# Designing a minibinder for a cyanobacterial nucleotidyltransferase domain

The target is a polymerase beta nucleotidyltransferase domain-containing protein from Cyanophyceae.

Target sequence: MQDKILTIAELRELSLQLLKKIPYLKMLVLFGSRATGNTNANSDWDFAVLCDEEKYNLYVQDHPLALFAIPGILGEIFKINSDNIDIIELNHCSELIAHFVARDGKVLYENQADEFEKFK

Starting binder: NRSEEEFKKILELFKINRKLAFKALKNNPGKAKEIFSISDEFKEAFYHGGSIEELKEIVEKMKKLA

Here is the predicted structure of the unmutated complex.
């Protein structure tokens, strides 16, 4: 099964739904081959998430597997195979990870307009 | 550059470990706690500067359950 190819603009428009579906999400970034354009329909979807830790900690009390649900949520929203989705977490990540996500990433969602610029 | 190669390799290992974890849960659902513990060990090394060799060793643990 091949995932369809979506533009960054299409992904950003679909990402507007994330406020309701992942209320603790501060930022969603696409990186890897699909962000750089060197991709095909079978390439992985590499996403990075930054979470509001206070909201996450409250949310997980009622939803203990919240982070495991994210690939399914993104698959539904973007109409892509969730088995091809990889999610990495930016909260407290190493400098190596932060550097390459910031360098190559395309922000799809921010709860406030300057989240990605502050992450950089 | 070498840091870019390192990032690509640890990301590759992250993807391999995730796929092995799902396969392990499918094949050995009664060992879910052990599978999650290995996944947590991998994430700790991945996010906090673990070496490529350390990540590979953790992947081998997951393979045994897959």
């Amino acid at each position: 099964m091949q995932d369809k190819i979506l533009t960054i603009a299409e992904l950003r428009e679909l990402s507007l739904q994330l406020l309701k579906k992942i209320p603790y999400l501060k930022m969603l970034v696409l990186f890897g081959s699909r962000a750089t354009g060197n991709t095909n329909a079978n390439s992985d979807w590499d996403f990075a998430v930054l979470c509001d830790e206070e909201k996450y900690n409250l949310y997980v009390q009622d939803h203990p597997l919240a982070l495991f649900a994210i690939p399914g949520i993104l698959g539904e929203i973007f109409k892509i195979n969730s088995d091809n989705i990889d999610i990495i977490e930016l909260n407290h990540c190493s400098e190596l990870i932060a550097h390459f996500v910031a360098r190559d990433g395309k922000v799809l969602y921010e709860n406030q307009a300057d989240e990605f610029e502050k992450f950089k | 550059n070498r840091s870019e190669e390192e990032f690509k390799k640890i990301l590759e290992l992250f993807k391999i470990n995730r796929k092995l974890a799902f396969k392990a849960l499918k094949n050995n659902p009664g060992k879910a706690k052990e599978i999650f513990s290995i996944s947590d060990e991998f994430k700790e090394a991945f996010y906090h500067g673990g070496s490529i060799e350390e990540l590979k060793e953790i992947v081998e643990k997951m393979k045994k359950l897959a």

Nothing here is measured in a lab: structures and outcomes alike are computed predictions.

## The first helix, from target Asp86 to Phe100

The first candidate is F14L+R18Y. In the binder's first helix, Phe14 rests against target Ile88, while Arg18 forms a salt bridge with target Asp86 and hydrogen-bonds to Asp83's backbone. This binder is predicted to bind far more weakly than the start, which remains the incumbent. Leu14 still reaches Ile88, but Tyr18 turns toward target Leu67, Phe68 and Pro71. Losing the charge pair may hurt, as may shrinking position 14.

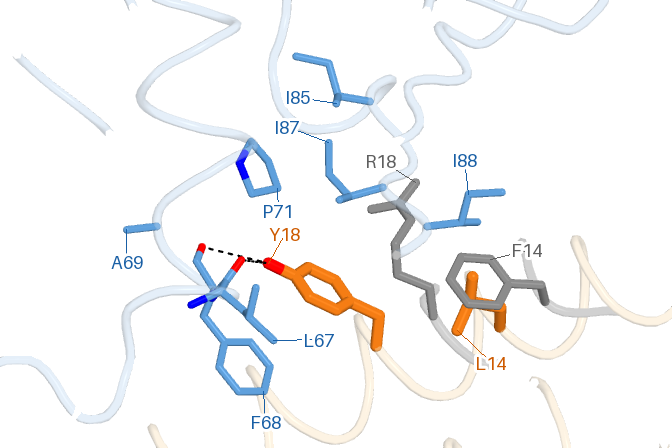
F14L+R18Y, with old side chains gray, new ones orange and target residues blue, including Phe68, Pro71 and Ile88. Dashes in these pictures mark polar contacts in a single prediction; only those that persist from model to model count as bonds in the text.

S3E+R18K changes binder Ser3, beside target Phe100, along with Arg18. Predicted binding improves, making this the incumbent. Glu3 still meets Phe100, and Lys18 keeps the Asp86 salt bridge while hydrogen-bonding to target Ile85's backbone. A positive charge probably suits this acidic patch, though either edit could supply the gain.

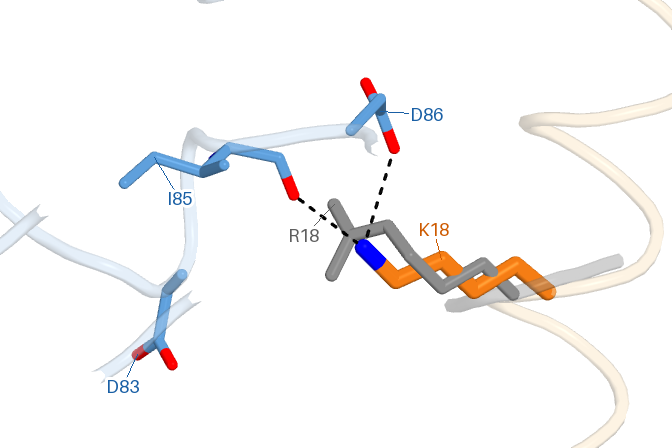
R18K beside target Asp83, Ile85 and Asp86.

E4L+F7Y replaces binder Glu4, which touches target Phe100 and pairs with Arg103, and binder Phe7, nestled among target Phe31, Leu96, Ile97 and Phe100. Its modelled binding is worse. Leu4 cannot form the salt bridge, and the more polar Tyr7 loses Phe31; either loss could matter.

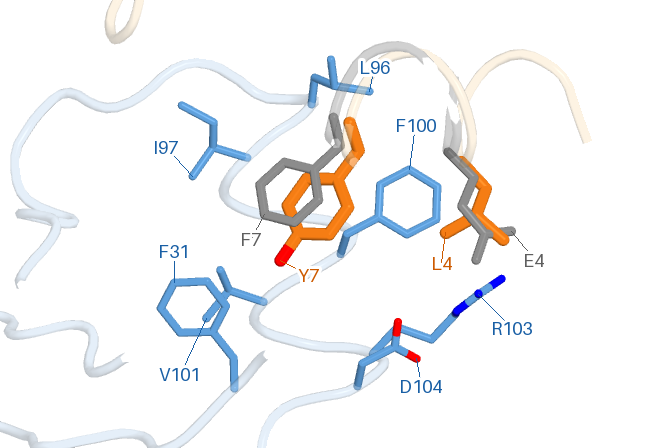
E4L+F7Y near target Phe31, Leu96, Ile97, Phe100 and Arg103.

## The second helix and target Glu89 to Ser94

F36W+Y47N alters the binder's second helix, where Phe36 has no stable partner and Tyr47 lies against target Glu89 and Cys93, hydrogen-bonding to the backbones of Glu89 and Ser94. Computed affinity drops. Trp36 finds no partner either, and Asn47 keeps only the Ser94 bond, which needs no side chain. Binder Ile10 and His48 lose their holds on target Ile97 and His92. A new salt bridge from binder Lys43 to Glu89 apparently cannot compensate.

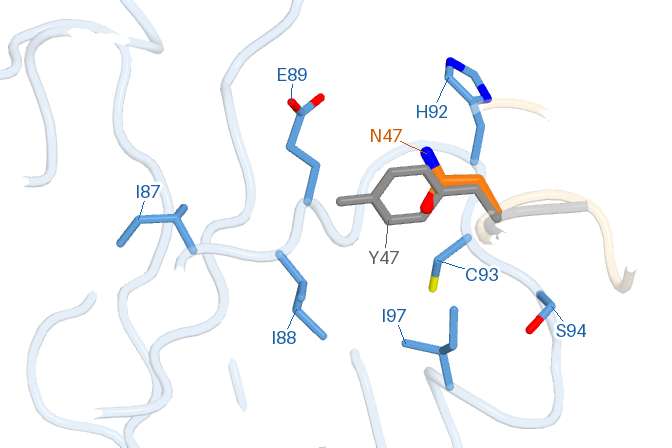
Y47N beside target Glu89, Cys93 and Ser94.

S39Y+Y47N combines the same Tyr47 edit with one at binder Ser39, which has no lasting contact. The predicted verdict is weaker binding. Tyr39 reaches target Phe68, but the earlier losses recur, suggesting that asparagine is too small to stand in for tyrosine.

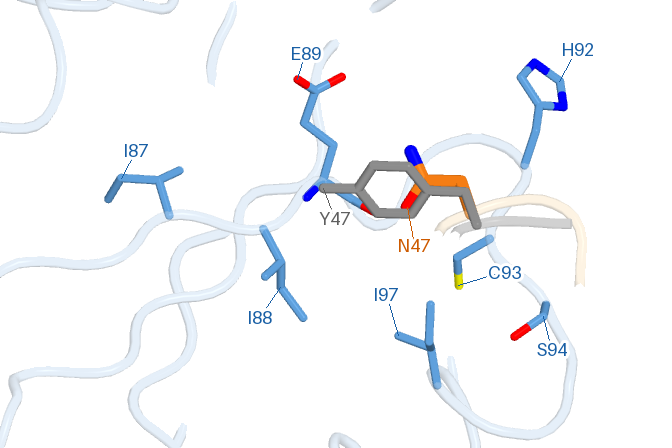
Y47N near target Glu89, His92 and Cys93.

## Around target Phe31 and Phe68

E3I+L11Y changes binder Glu3 and Leu11, which touch target Phe100 and Phe31 respectively. Affinity is expected to be far lower. Ile3 shifts to target His99, while Tyr11 adds target Ile88 and a hydrogen bond to Asp46. Binder Ile10 loses target Ile97, so the bulky ring may be displacing the helix.

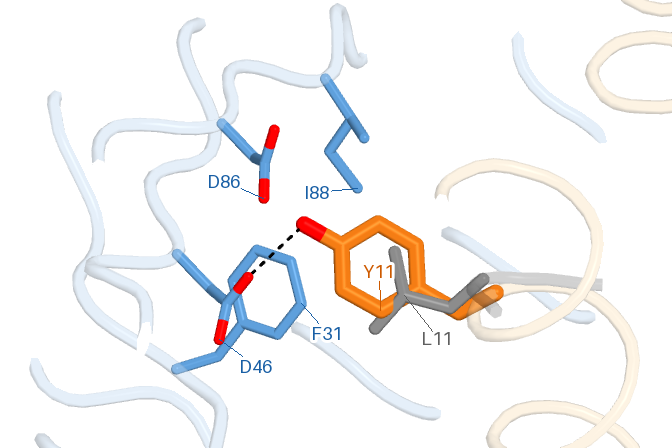
L11Y among target Phe31, Asp46 and Ile88.

L11M+A21F changes that same leucine and binder Ala21, which has no steady partner. This candidate is predicted to bind more strongly and becomes the incumbent. Met11 spans target Phe31 and Ile88, and Phe21 grazes target Phe68. Flexible methionine plausibly fits this hydrophobic patch better, although the two edits are not separated.

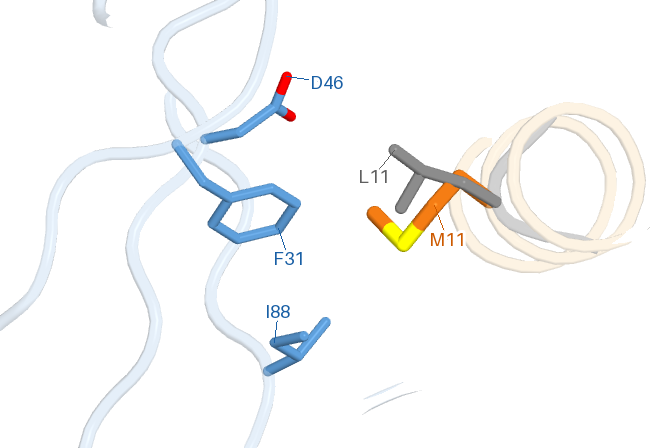
L11M among target Phe31, Asp46 and Ile88.

F36W+Y47N returns on the new incumbent, where binder Phe36 now touches target Phe68 and Tyr47 has its earlier partners. Predicted binding weakens. Trp36 adds target Leu65, but Asn47 gives up target Glu89 and Cys93, and binder Ile10 and His48 disengage again, probably outweighing the addition.

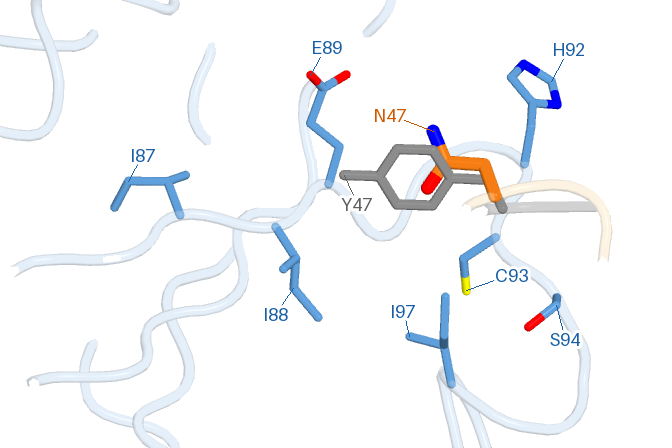
Y47N alongside target Glu89, Cys93 and Ile97.

E3M+F36W edits the binder residues lying against target Phe100 and Phe68. Modelled binding is about the same, so the incumbent stays. Met3 adds target Leu96 and Trp36 keeps Phe68. Tryptophan thus seems tolerated, pointing to Y47N as the liability when those two are paired.

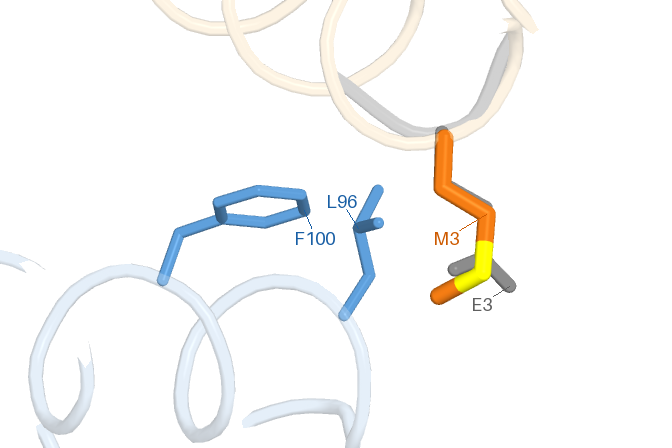
E3M beside target Leu96 and Phe100.

## The hydrophobic surface around target Ile88 and Ile97

F7Y+Y47N changes binder Phe7, now against target Phe31, Ile97 and Phe100, and binder Tyr47, against target Glu89 and Cys93. Computed affinity falls. Tyr7 trades Phe31 for target Leu96, and Asn47 touches target His92 and Cys93 but loses Glu89. Both losses echo earlier candidates, and both may contribute.

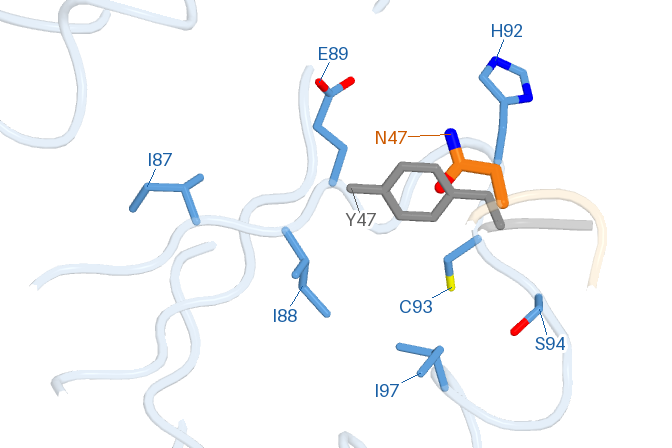
Y47N with target Glu89, His92, Cys93 and Ser94.

M11L+K31L replaces binder Met11, which spans target Phe31 and Ile88, and Lys31, a binder loop residue without a stable target contact. The prediction is far weaker binding. No reliable bound arrangement emerges, so contacts cannot explain it. Earlier incumbents carry Leu11, which casts some suspicion on the loop edit.

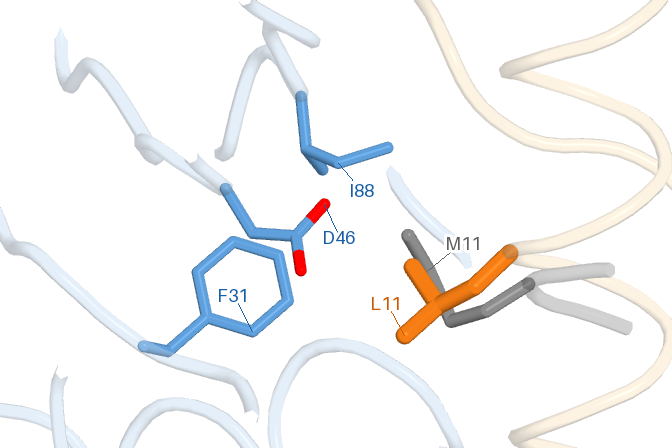
M11L near target Phe31, Asp46 and Ile88.

M11R+F46L changes the same methionine and binder Phe46, which covers target Ile88 and Ile97. Expected affinity ends up far lower, again with no trustworthy placement. Putting a charge beside hydrophobic residues and removing an aromatic ring are both plausible causes.

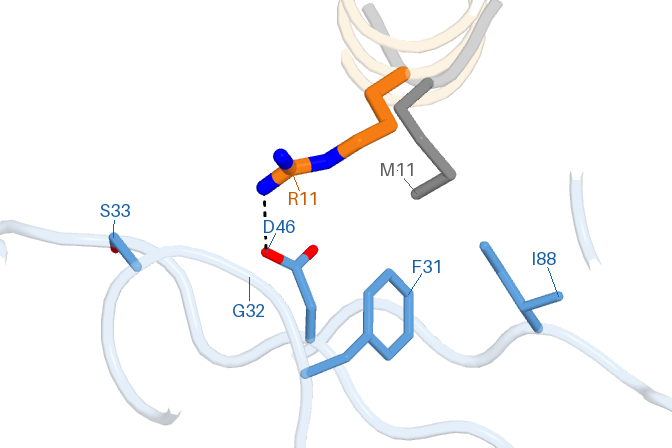
M11R near target Phe31, Ser33, Asp46 and Ile88.

E3T+F21A alters binder Glu3, against target Phe100, and binder Phe21, which just brushes target Phe68. This binder is predicted to bind more weakly. Thr3 keeps Phe100, Ala21 has no lasting contact, and binder Glu4 now sits near target Asp104. Repulsion between those acids or the missing ring could be responsible.

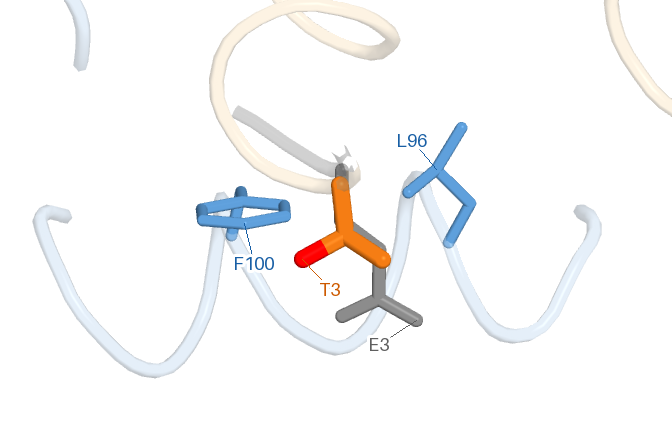
E3T beside target Leu96 and Phe100.

I10M+F14V changes binder Ile10 and Phe14, which meet target Ile97 and Ile88 respectively. Predicted binding weakens sharply. Met10 adds target Leu96, but Val14 loses touch with the target. Valine is probably too short, and it is also a poor helix former.

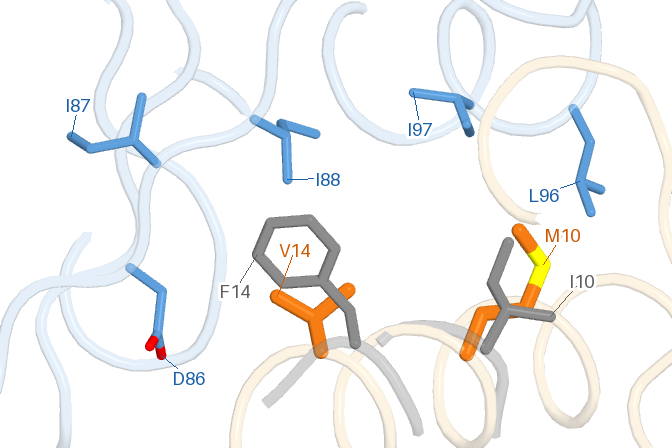
I10M+F14V near target Ile88, Leu96 and Ile97.

E3Y+F46S replaces binder Glu3, next to target Phe100, and binder Phe46, over target Ile88 and Ile97. Modelled binding is far worse. Tyr3 adds target Leu96, but Ser46 only skims target Ser94 and Ile97. Binder Lys15 loses its salt bridge to target Asp46, and binder Tyr47 its hydrogen bond to target Glu89. Small, polar serine likely leaves the hydrophobic centre uncovered.

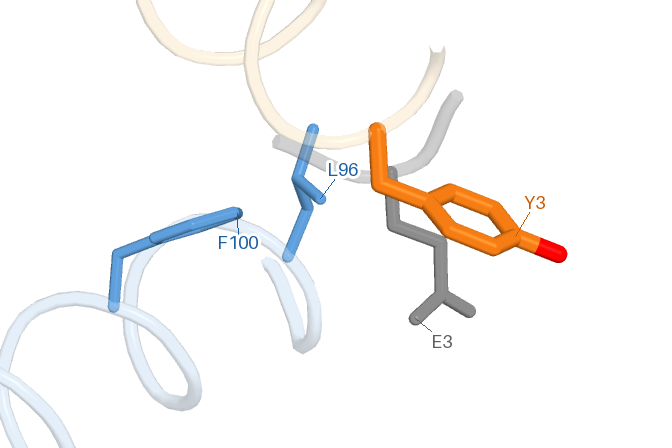
E3Y beside target Leu96 and Phe100.

F21H+Y47A changes binder Phe21, at the fringe of target Phe68, and binder Tyr47, along target Glu89 and Cys93. Computed affinity drops steeply. His21 finds no stable partner. Ala47 touches target His92 and keeps the Ser94 backbone bond, but loses Glu89 and Cys93. As with asparagine, binder Ile10 and His48 lose their contacts, suggesting that tyrosine helps seat the wider interface.

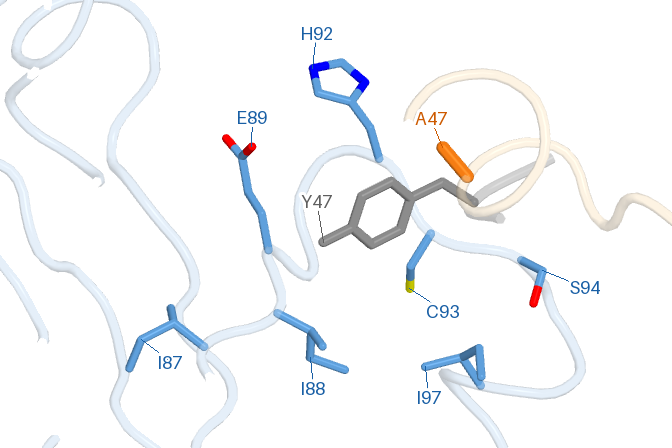
Y47A beside target Glu89, His92, Cys93 and Ser94.

## The whole interface

The best design carries S3E+L11M+R18K+A21F. It is predicted to bind far better than the start, with a confidently modelled interface.

Final binder: NREEEEFKKIMELFKINKKLFFKALKNNPGKAKEIFSISDEFKEAFYHGGSIEELKEIVEKMKKLA

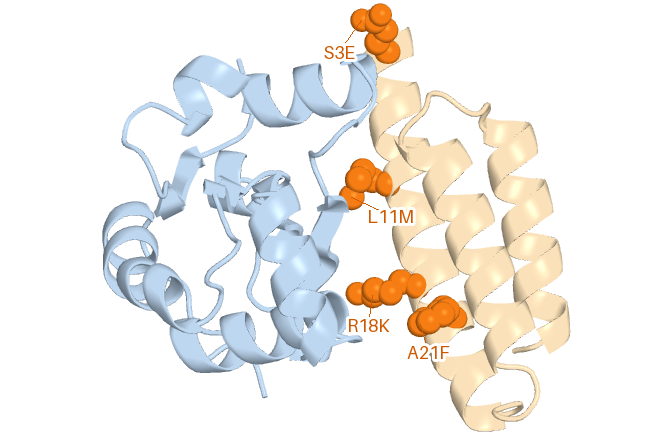
The final complex, with the target pale blue, the binder pale orange and the side chains changed by S3E+L11M+R18K+A21F as orange spheres.

The predictions favor a binder that covers target Phe31, Ile88, Ile97 and Phe100 with hydrophobic side chains: phenylalanine at binder positions 7, 14 and 46, isoleucine at 10 and flexible methionine at 11. Binder Tyr47 has the most repeated support, offering both a broad ring and a hydrogen bond to the target backbone.

Around that core they favor complementary charges, with binder Lys15 facing target Asp44, Asp46 and Asp86, binder Lys18 also facing Asp86, and binder Glu4 facing target Arg103. Binder Phe21 may help near target Phe68, while positions 3 and 36 allow some variation.

Because the edits come in pairs, individual blame is an inference. Still, the predictions argue against shrinking binder positions 14, 46 or 47, placing tyrosine at 7 or 11 or arginine at 11, removing the salt bridges, or swapping loop Lys31 for leucine. Extra contacts at the edges do not appear to make up for a weakened core.